Scientist: This site poses a mixed chemical problem. Basic side chains stand on its strands, acidic ones sit in its loops, and greasy patches lie between them, so a binder has to match charges without giving up hydrophobic contact. The target is a DUF995 domain-containing protein from Phyllobacteriaceae, and the sequence here may be only one domain of it.

Target sequence: MKTSYTNQETSGHGRFHGWFRGVSCILAGLVLSSGQVWATEQTVVPQNARVMTGVELYTLYRDKSWRWADGAGLMQDDGRTFKAVAGSGASTTWAEGRWIVTDSGKLCFKAAWHTQAGTFPDKTCFSHKTHDGTVYQKKEPSGDWYVFKNAEPTDDDEFNKLVREDLVSAELEAMQDPPQDKHVQ

The binder is a 70-residue minibinder.

Starting binder sequence: MKTLVEKMMEILKNVEDYDYEFEDEEDGGIDISIALKGASDETRLEVYRLLNAMSKEDREELKRELERRK

Predicted structure:
Amino acid sequence: MKTSYTNQETSGHGRFHGWFRGVSCILAGLVLSSGQVWATEQTVVPQNARVMTGVELYTLYRDKSWRWADGAGLMQDDGRTFKAVAGSGASTTWAEGRWIVTDSGKLCFKAAWHTQAGTFPDKTCFSHKTHDGTVYQKKEPSGDWYVFKNAEPTDDDEFNKLVREDLVSAELEAMQDPPQDKHVQ
Amino acid sequence: MKTLVEKMMEILKNVEDYDYEFEDEEDGGIDISIALKGASDETRLEVYRLLNAMSKEDREELKRELERRK
């Protein structure tokens, strides 16, 4: 048995919020919980913080993979394609769709998630505000605000999970198509 | 003198391919997202700068133009 990506049970019930449950490690992630203990029980977003623009969000996210505890999402620039994998083993889920940025400060993933229970559309959005170089983020609709990126970078910034590396496409292609000789002609 | 919508449609005419989505805003307006294939970084940034400069009225006009061209 060679399929080493078996066994990861994607938690949750496979509804159109399944990815947020299967990837809710970002919100339940240890980094955010650490901030929660004393800094983010009530992260205070300055009242004069500005909603980020679509240009700013596009620049921030394009051609990056956002790592989470059990997977990653890729914001591919060309065509603004979103690709994602989560979980491991036979329970690995994957998604394709579009990442969207707006002048209302939102980054959204609008994608079909493929799970053992079926394929489910999902839309997950994050809101952004900025003040003095600090970026604040909130998962919609009911998440709390937290610091996504400090003006002076720290090792614990969630922003550090955005990497200029494609962490997704090779695994996704293997899951969708049989390998084929890419060097033929 | 070209309007913002006319500038946008001129850019979109000259790209390899594009698509669009509309997002509802809480104030009853719309936001518009445009996906470009094969465009340069400069062109992609210009598209977002144009969208940022658009009024509610401009966005309604852009929506009409995008739907007409399809």

What does the starting design do at the site?

Colleague: One caution first: every structure and outcome we discuss is computed by a prediction model, and none has been measured in an assay. In the model, the binder uses two strands and helix 2. On strand 1, its Asp19 and Glu23 form salt bridges with the target's Arg98 and Lys123. Strand 2 runs along the target's Gly79 and Arg80. On helix 2, binder residues Leu45 and Tyr48 lie against the target's Tyr58, while Arg44 pairs with Asp77 and Asp78 and Asn52 hydrogen-bonds to Asp103.

Scientist: Take A39Q/L45W. Position 39 is in the loop before helix 2, and 45 is on the helix. How does that design compare with the start?

Colleague: It is a poorer predicted binder, so the start remains the best design so far. Residue 39 only grazes the target's Asp78, as Ala or as Gln. Leu45 rests on Tyr58, and Trp45 reaches Val55 as well. Yet binder Arg44 loses its contact with Tyr58 and its hydrogen bond to the backbone of Asp77, and Asn52 loses a backbone hydrogen bond to Asp103. Perhaps the bulk of Trp disturbs its neighbours, though the pair can't be separated.

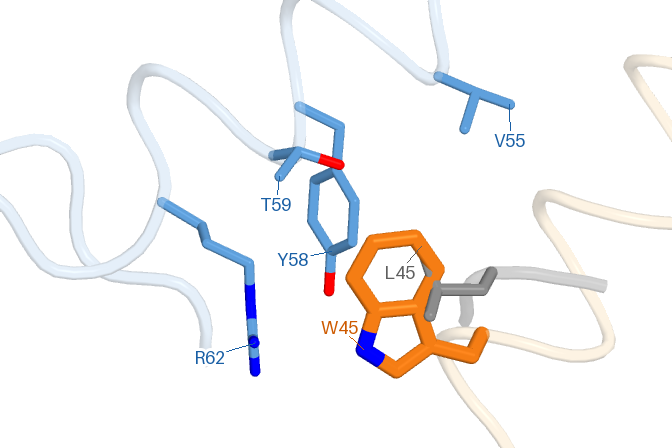
Close-up of L45W, with the old side chain in gray, the new one in orange and target residues Val55, Tyr58, Thr59 and Arg62 in blue. Dashes in these pictures mark polar contacts in a single prediction; the discussion ignores those that don't recur across predictions.

Scientist: Next is S33F, a single edit in the middle of strand 2. Does a large aromatic suit that spot?

Colleague: The prediction says no: this is a far poorer predicted binder, and the edit is dropped. Ser33 makes only slight contact with the target's Arg80, Ile100 and Val101. With Phe33 the model finds no placement it trusts, so there are no new contacts to interpret. Size and lost polarity are plausible culprits, but that is inference.

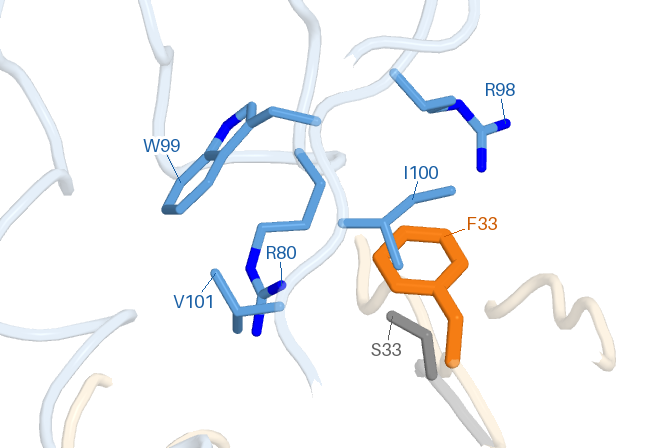
Close-up of S33F, with target residues Arg80, Arg98, Trp99, Ile100 and Val101.

Scientist: Then A39W/N52D, again the loop plus a helix 2 position, this time near the helix's far end.

Colleague: That design is expected to be a weaker binder than the start, which stays in place. Trp39 still just brushes Asp78. The larger change is at 52. Asn52 hydrogen-bonds to the target's Asp103 through both backbone and side chain; Asp52 gives that up, turning to Thr53 and Gly54 and hydrogen-bonding to the backbone of Gly54 and Val55. It also puts a negative charge near Asp103, and that repulsion may contribute to the result.

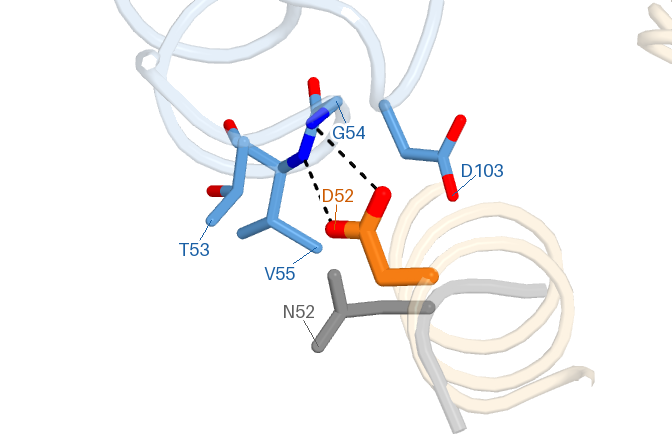
Close-up of N52D, with target residues Thr53, Gly54, Val55 and Asp103.

Scientist: What about E21S/S33D, one edit on each binder strand?

Colleague: Together they make a better predicted binder, and both are carried forward. Asp33 now forms a salt bridge with the target's Arg80, lies against Ile100 and Val101, and hydrogen-bonds to the backbone of Val101. Ser21 touches Ile100, where Glu21 made only light contact with Arg98, Ile100 and Lys110. There are costs: Ile34 loses its backbone hydrogen bond to Arg80, and Asn52 one to Asp103. An acid facing Arg80 is a sensible reason for the gain, but the pair doesn't prove it.

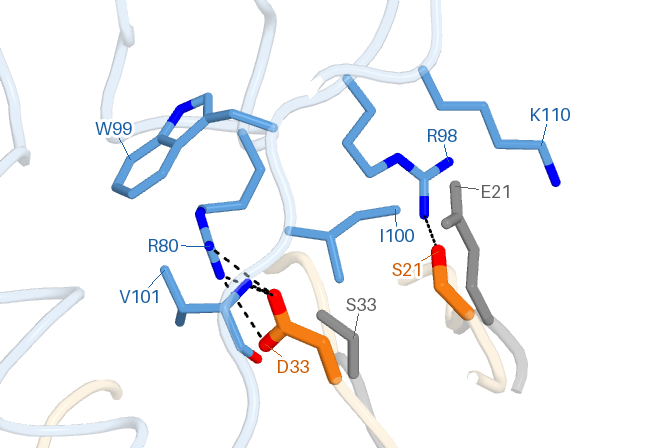
Close-up of S33D and E21S, with target residues Arg80, Arg98, Trp99, Ile100, Val101 and Lys110.

Scientist: Into that design goes L45K/L51T, both on helix 2. Can the helix take more polar residues there?

Colleague: Apparently not as a pair: the design is a much poorer predicted binder, and neither edit is kept. Lys45 still rests on Tyr58, but its positive charge now sits close to the target's Arg62, a likely source of repulsion. Residue 51 hardly meets Asp103 in either form. Elsewhere, Asp33 loses its hydrogen bond to the backbone of Val101. How much L51T matters can't be told from these contacts.

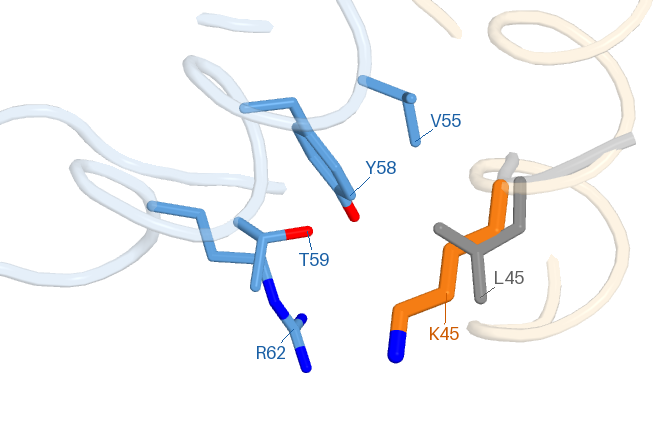
Close-up of L45K, with target residues Val55, Tyr58, Thr59 and Arg62.

Scientist: S21E/R44N puts Glu back on strand 1 and swaps a charged residue for a neutral one on helix 2. Which way does it go?

Colleague: It is expected to be a stronger binder than the best design so far, and it takes over that place. Glu21 forms salt bridges with the target's Arg98 and Lys110 while still touching Ile100. Arg44 gives up its salt bridges with Asp77 and Asp78; Asn44 instead hydrogen-bonds to Tyr58 and Arg80. Asn52 also regains a hydrogen bond to Asp103. Opposite charges at 21 may help, but the two edits share the credit.

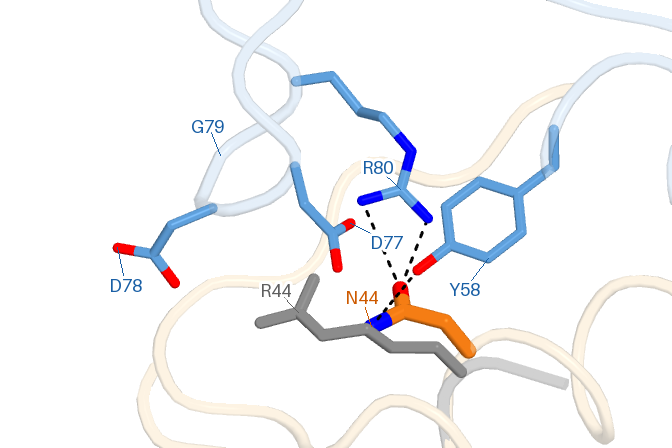
Close-up of R44N, with target residues Tyr58, Asp77, Asp78, Gly79 and Arg80.

Scientist: Now E21Y alone, at that same strand 1 position. An acid becomes an aromatic.

Colleague: This is a better predicted binder again, and since the edit stands alone, the gain belongs to it. Tyr21 is kept. The salt bridges with Arg98 and Lys110 disappear, but the ring lies against the target's Ile100 and the residue hydrogen-bonds to Lys123. Tyr probably suits this place because it is both aromatic and polar, facing a greasy residue with basic ones around it.

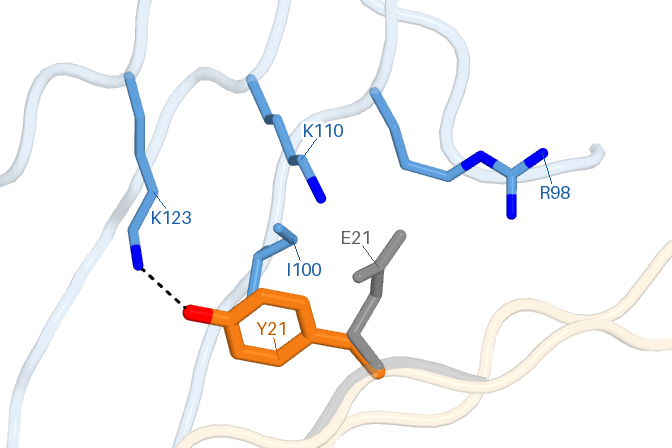
Close-up of E21Y, with target residues Arg98, Ile100, Lys110 and Lys123.

Scientist: And I32S/A35V, two edits on strand 2?

Colleague: Here the prediction falls sharply: a far poorer binder, so both are discarded. Val35 actually touches more of the target than Ala35 does, adding Gly79 and Arg98 to Arg80. Residue 32 only skims Val101 and Thr102, before and after. Asn44 loses its hydrogen bonds to Tyr58 and Arg80, and Asn52 loses one to Asp103. Those losses fit a weaker interface, but the contacts don't show which edit causes them.

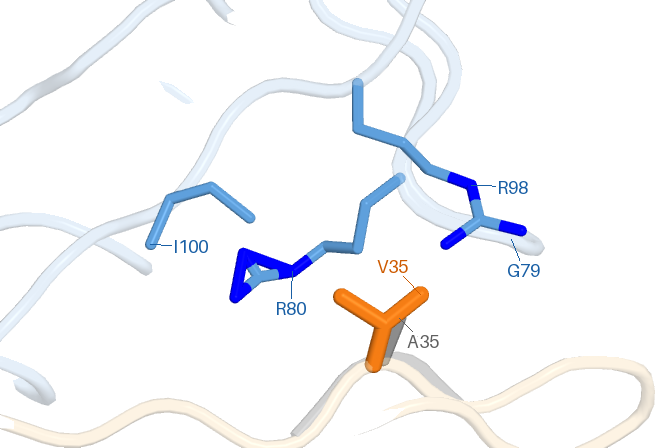
Close-up of A35V, with target residues Gly79, Arg80, Arg98 and Ile100.

Scientist: Back on strand 1, E23L trades a charge for a greasy side chain. Is that worthwhile?

Colleague: No, it is a poorer predicted binder, and Glu23 stays. Glu23 holds a salt bridge with the target's Lys123. Leu23 lies against Ile100, Thr102 and Lys123, so it gains surface contact but cannot answer the positive charge, which is the likely reason. Tyr21 also shifts its hydrogen bond from Lys123 to Arg98, and Asn44 loses its hydrogen bonds to Tyr58 and Arg80.

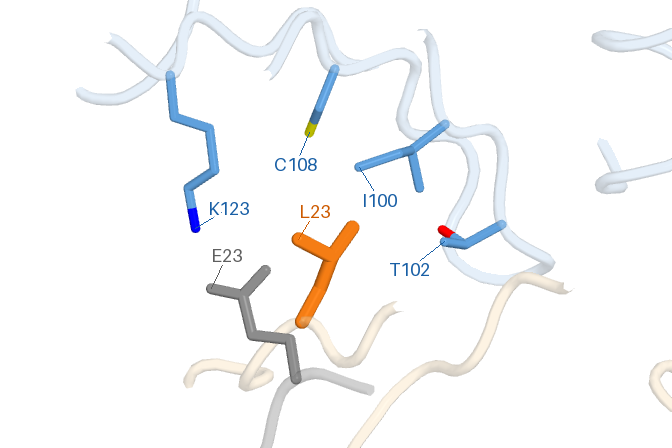
Close-up of E23L, with target residues Ile100, Thr102, Cys108 and Lys123.

Scientist: R49W, on helix 2?

Colleague: The prediction hardly moves. It is about as good a binder as the best design so far, and the edit isn't adopted. Arg49 has only marginal contact with the target's Val55, whereas Trp49 rests squarely on it. That extra greasy contact brings no predicted benefit, and the contacts don't say why.

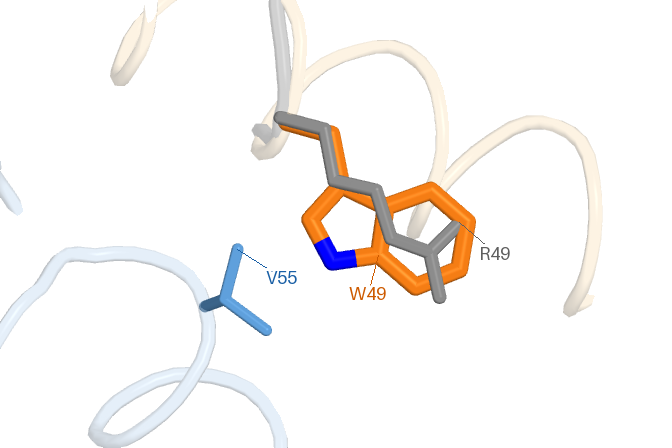
Close-up of R49W, with target residue Val55.

Scientist: A35L/D41V returns to strand 2 and adds the start of helix 2. Both new side chains are greasy.

Colleague: That design is expected to bind more strongly, and both edits go forward. Leu35 covers the target's Arg80 and Arg98, where Ala35 reaches only Arg80. Asp41 loses its salt bridge with Arg62, but Val41 still lies against that residue, and a negative charge near the target's Asp77 is gone. Removing that repulsion could offset the lost salt bridge. Neither edit can be credited alone.

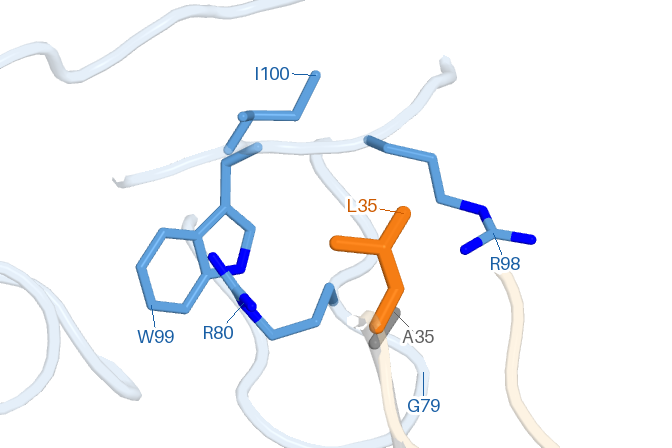
Close-up of A35L, with target residues Gly79, Arg80, Arg98, Trp99 and Ile100.

Scientist: Y21I/L35W then changes both strands at once. Does still more bulk at 35 help?

Colleague: Not in this combination, which is a poorer predicted binder; Tyr21 and Leu35 remain. Trp35 adds Ile100 to its contacts with Arg80 and Arg98. Ile21 still touches Ile100 but has no hydrogen bond to Lys123, as expected of a side chain with no polar group. Asp19 also loses its salt bridge with Arg98. The blame can't be divided.

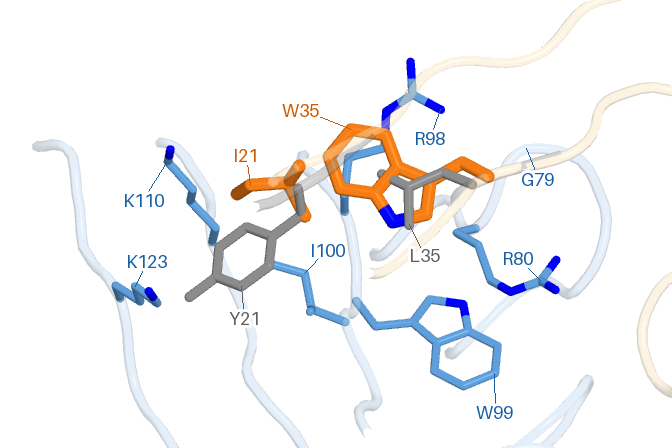
Close-up of L35W and Y21I, with target residues Gly79, Arg80, Arg98, Trp99, Ile100, Lys110 and Lys123.

Scientist: D33L/N52K replaces a strand 2 acid and a helix 2 amide.

Colleague: It is a far poorer predicted binder, and both edits are rejected. Asp33 had its salt bridge with the target's Arg80 and its hydrogen bond to the backbone of Val101; Asn52 had its hydrogen bonds to Asp103. The model offers no reliable placement for either replacement. Leu cannot pair with Arg80's charge, which may be part of the reason, but N52K is equally untested on its own.

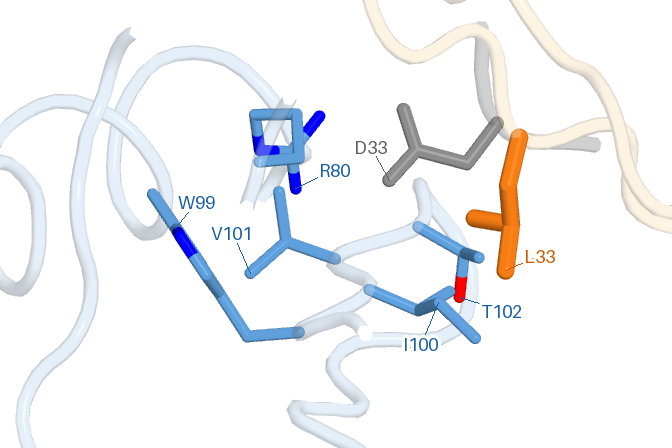
Close-up of D33L, with the variant laid onto the earlier design's pose and target residues Arg80, Trp99, Ile100, Val101 and Thr102.

Scientist: D31N, at the beginning of strand 2, removes a charge and little else.

Colleague: It makes no real difference to predicted binding, so Asp31 is left as it is. Asp31 hydrogen-bonds to the target's Thr102 and Ser104 and lies against Thr102. Asn31 keeps only the contact with Thr102. The lost hydrogen bonds would suggest a weaker binder, and the contacts don't explain why none is predicted.

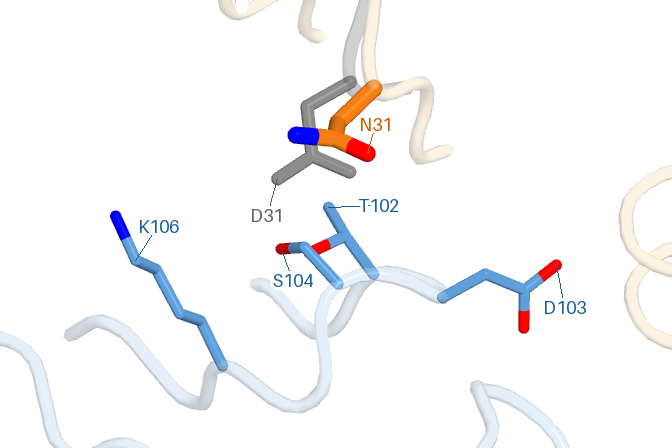
Close-up of D31N, with target residues Thr102, Asp103, Ser104 and Lys106.

Scientist: And A39R/Y48F, the loop once more plus the helix 2 aromatic?

Colleague: Predicted binding is level with the best design so far, and neither edit is taken up. Phe48 keeps Tyr48's contacts with Gly54, Val55, Tyr58 and Val101 but loses the hydrogen bond to Arg80. Arg39 barely meets Asp78, and Lys37 loses its salt bridge with that same residue. The aromatic ring seems to matter more than the hydroxyl, though a paired edit leaves room for doubt.

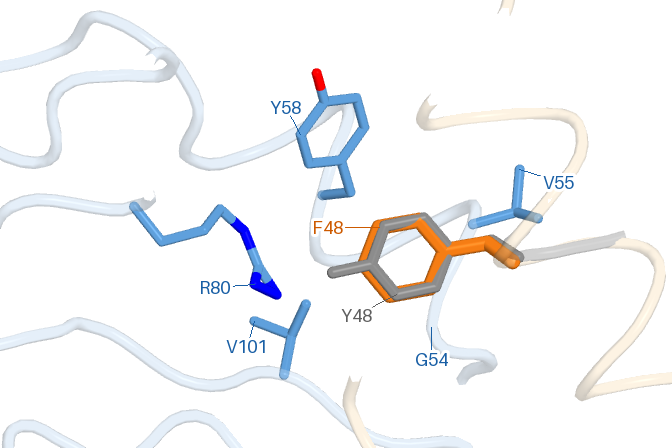
Close-up of Y48F, with the old binder laid onto the new pose and target residues Gly54, Val55, Tyr58, Arg80 and Val101.

Scientist: So which design comes out on top?

Colleague: The one with A35L/D41V. Relative to the start it carries E21Y/S33D/A35L/D41V/R44N, and it is expected to be a far stronger binder.

Final binder sequence: MKTLVEKMMEILKNVEDYDYYFEDEEDGGIDIDILLKGASVETNLEVYRLLNAMSKEDREELKRELERRK

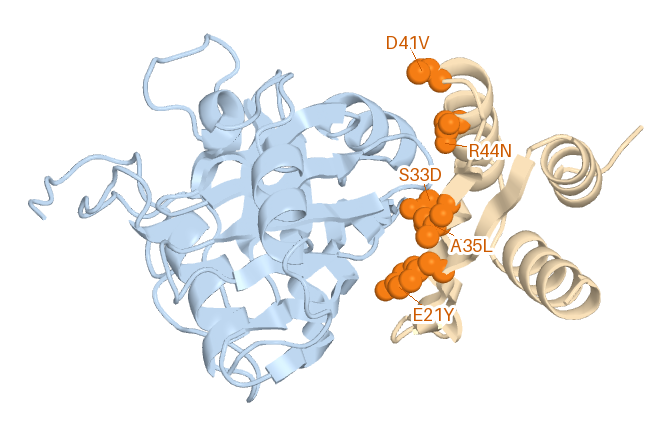
The whole final complex, with the target in pale blue, the binder in pale orange and the side chains that differ from the start as orange spheres.

Scientist: What does this target want from a binder, then?

Colleague: The predictions favor matching its basic strands with acids and covering its greasy spots in between. At 33, they favor Asp facing Arg80; Phe does badly alone, and Leu does badly alongside N52K. At 23, keep an acid for Lys123, since Leu is worse by itself. At 21, Tyr beats Glu directly, serving both Ile100 and Lys123.

Position 35 seems to like a mid-sized greasy residue such as Leu, though Ala, Val, Leu and Trp were only ever compared alongside other edits. On helix 2, the predictions favor Leu45 and an aromatic at 48 against Tyr58, and Asn52 beside Asp103. Asn44 and Val41 arrived in winning pairs, so their own shares are unknown. Positions 31 and 49 look tolerant of the single edits tried.

What to avoid is a positive charge near Arg62, a negative one near Asp103, and greasy bulk where a charge needs an answer. More contact alone is a poor guide: Trp49 gains it for nothing, and Leu23 gains it and loses ground.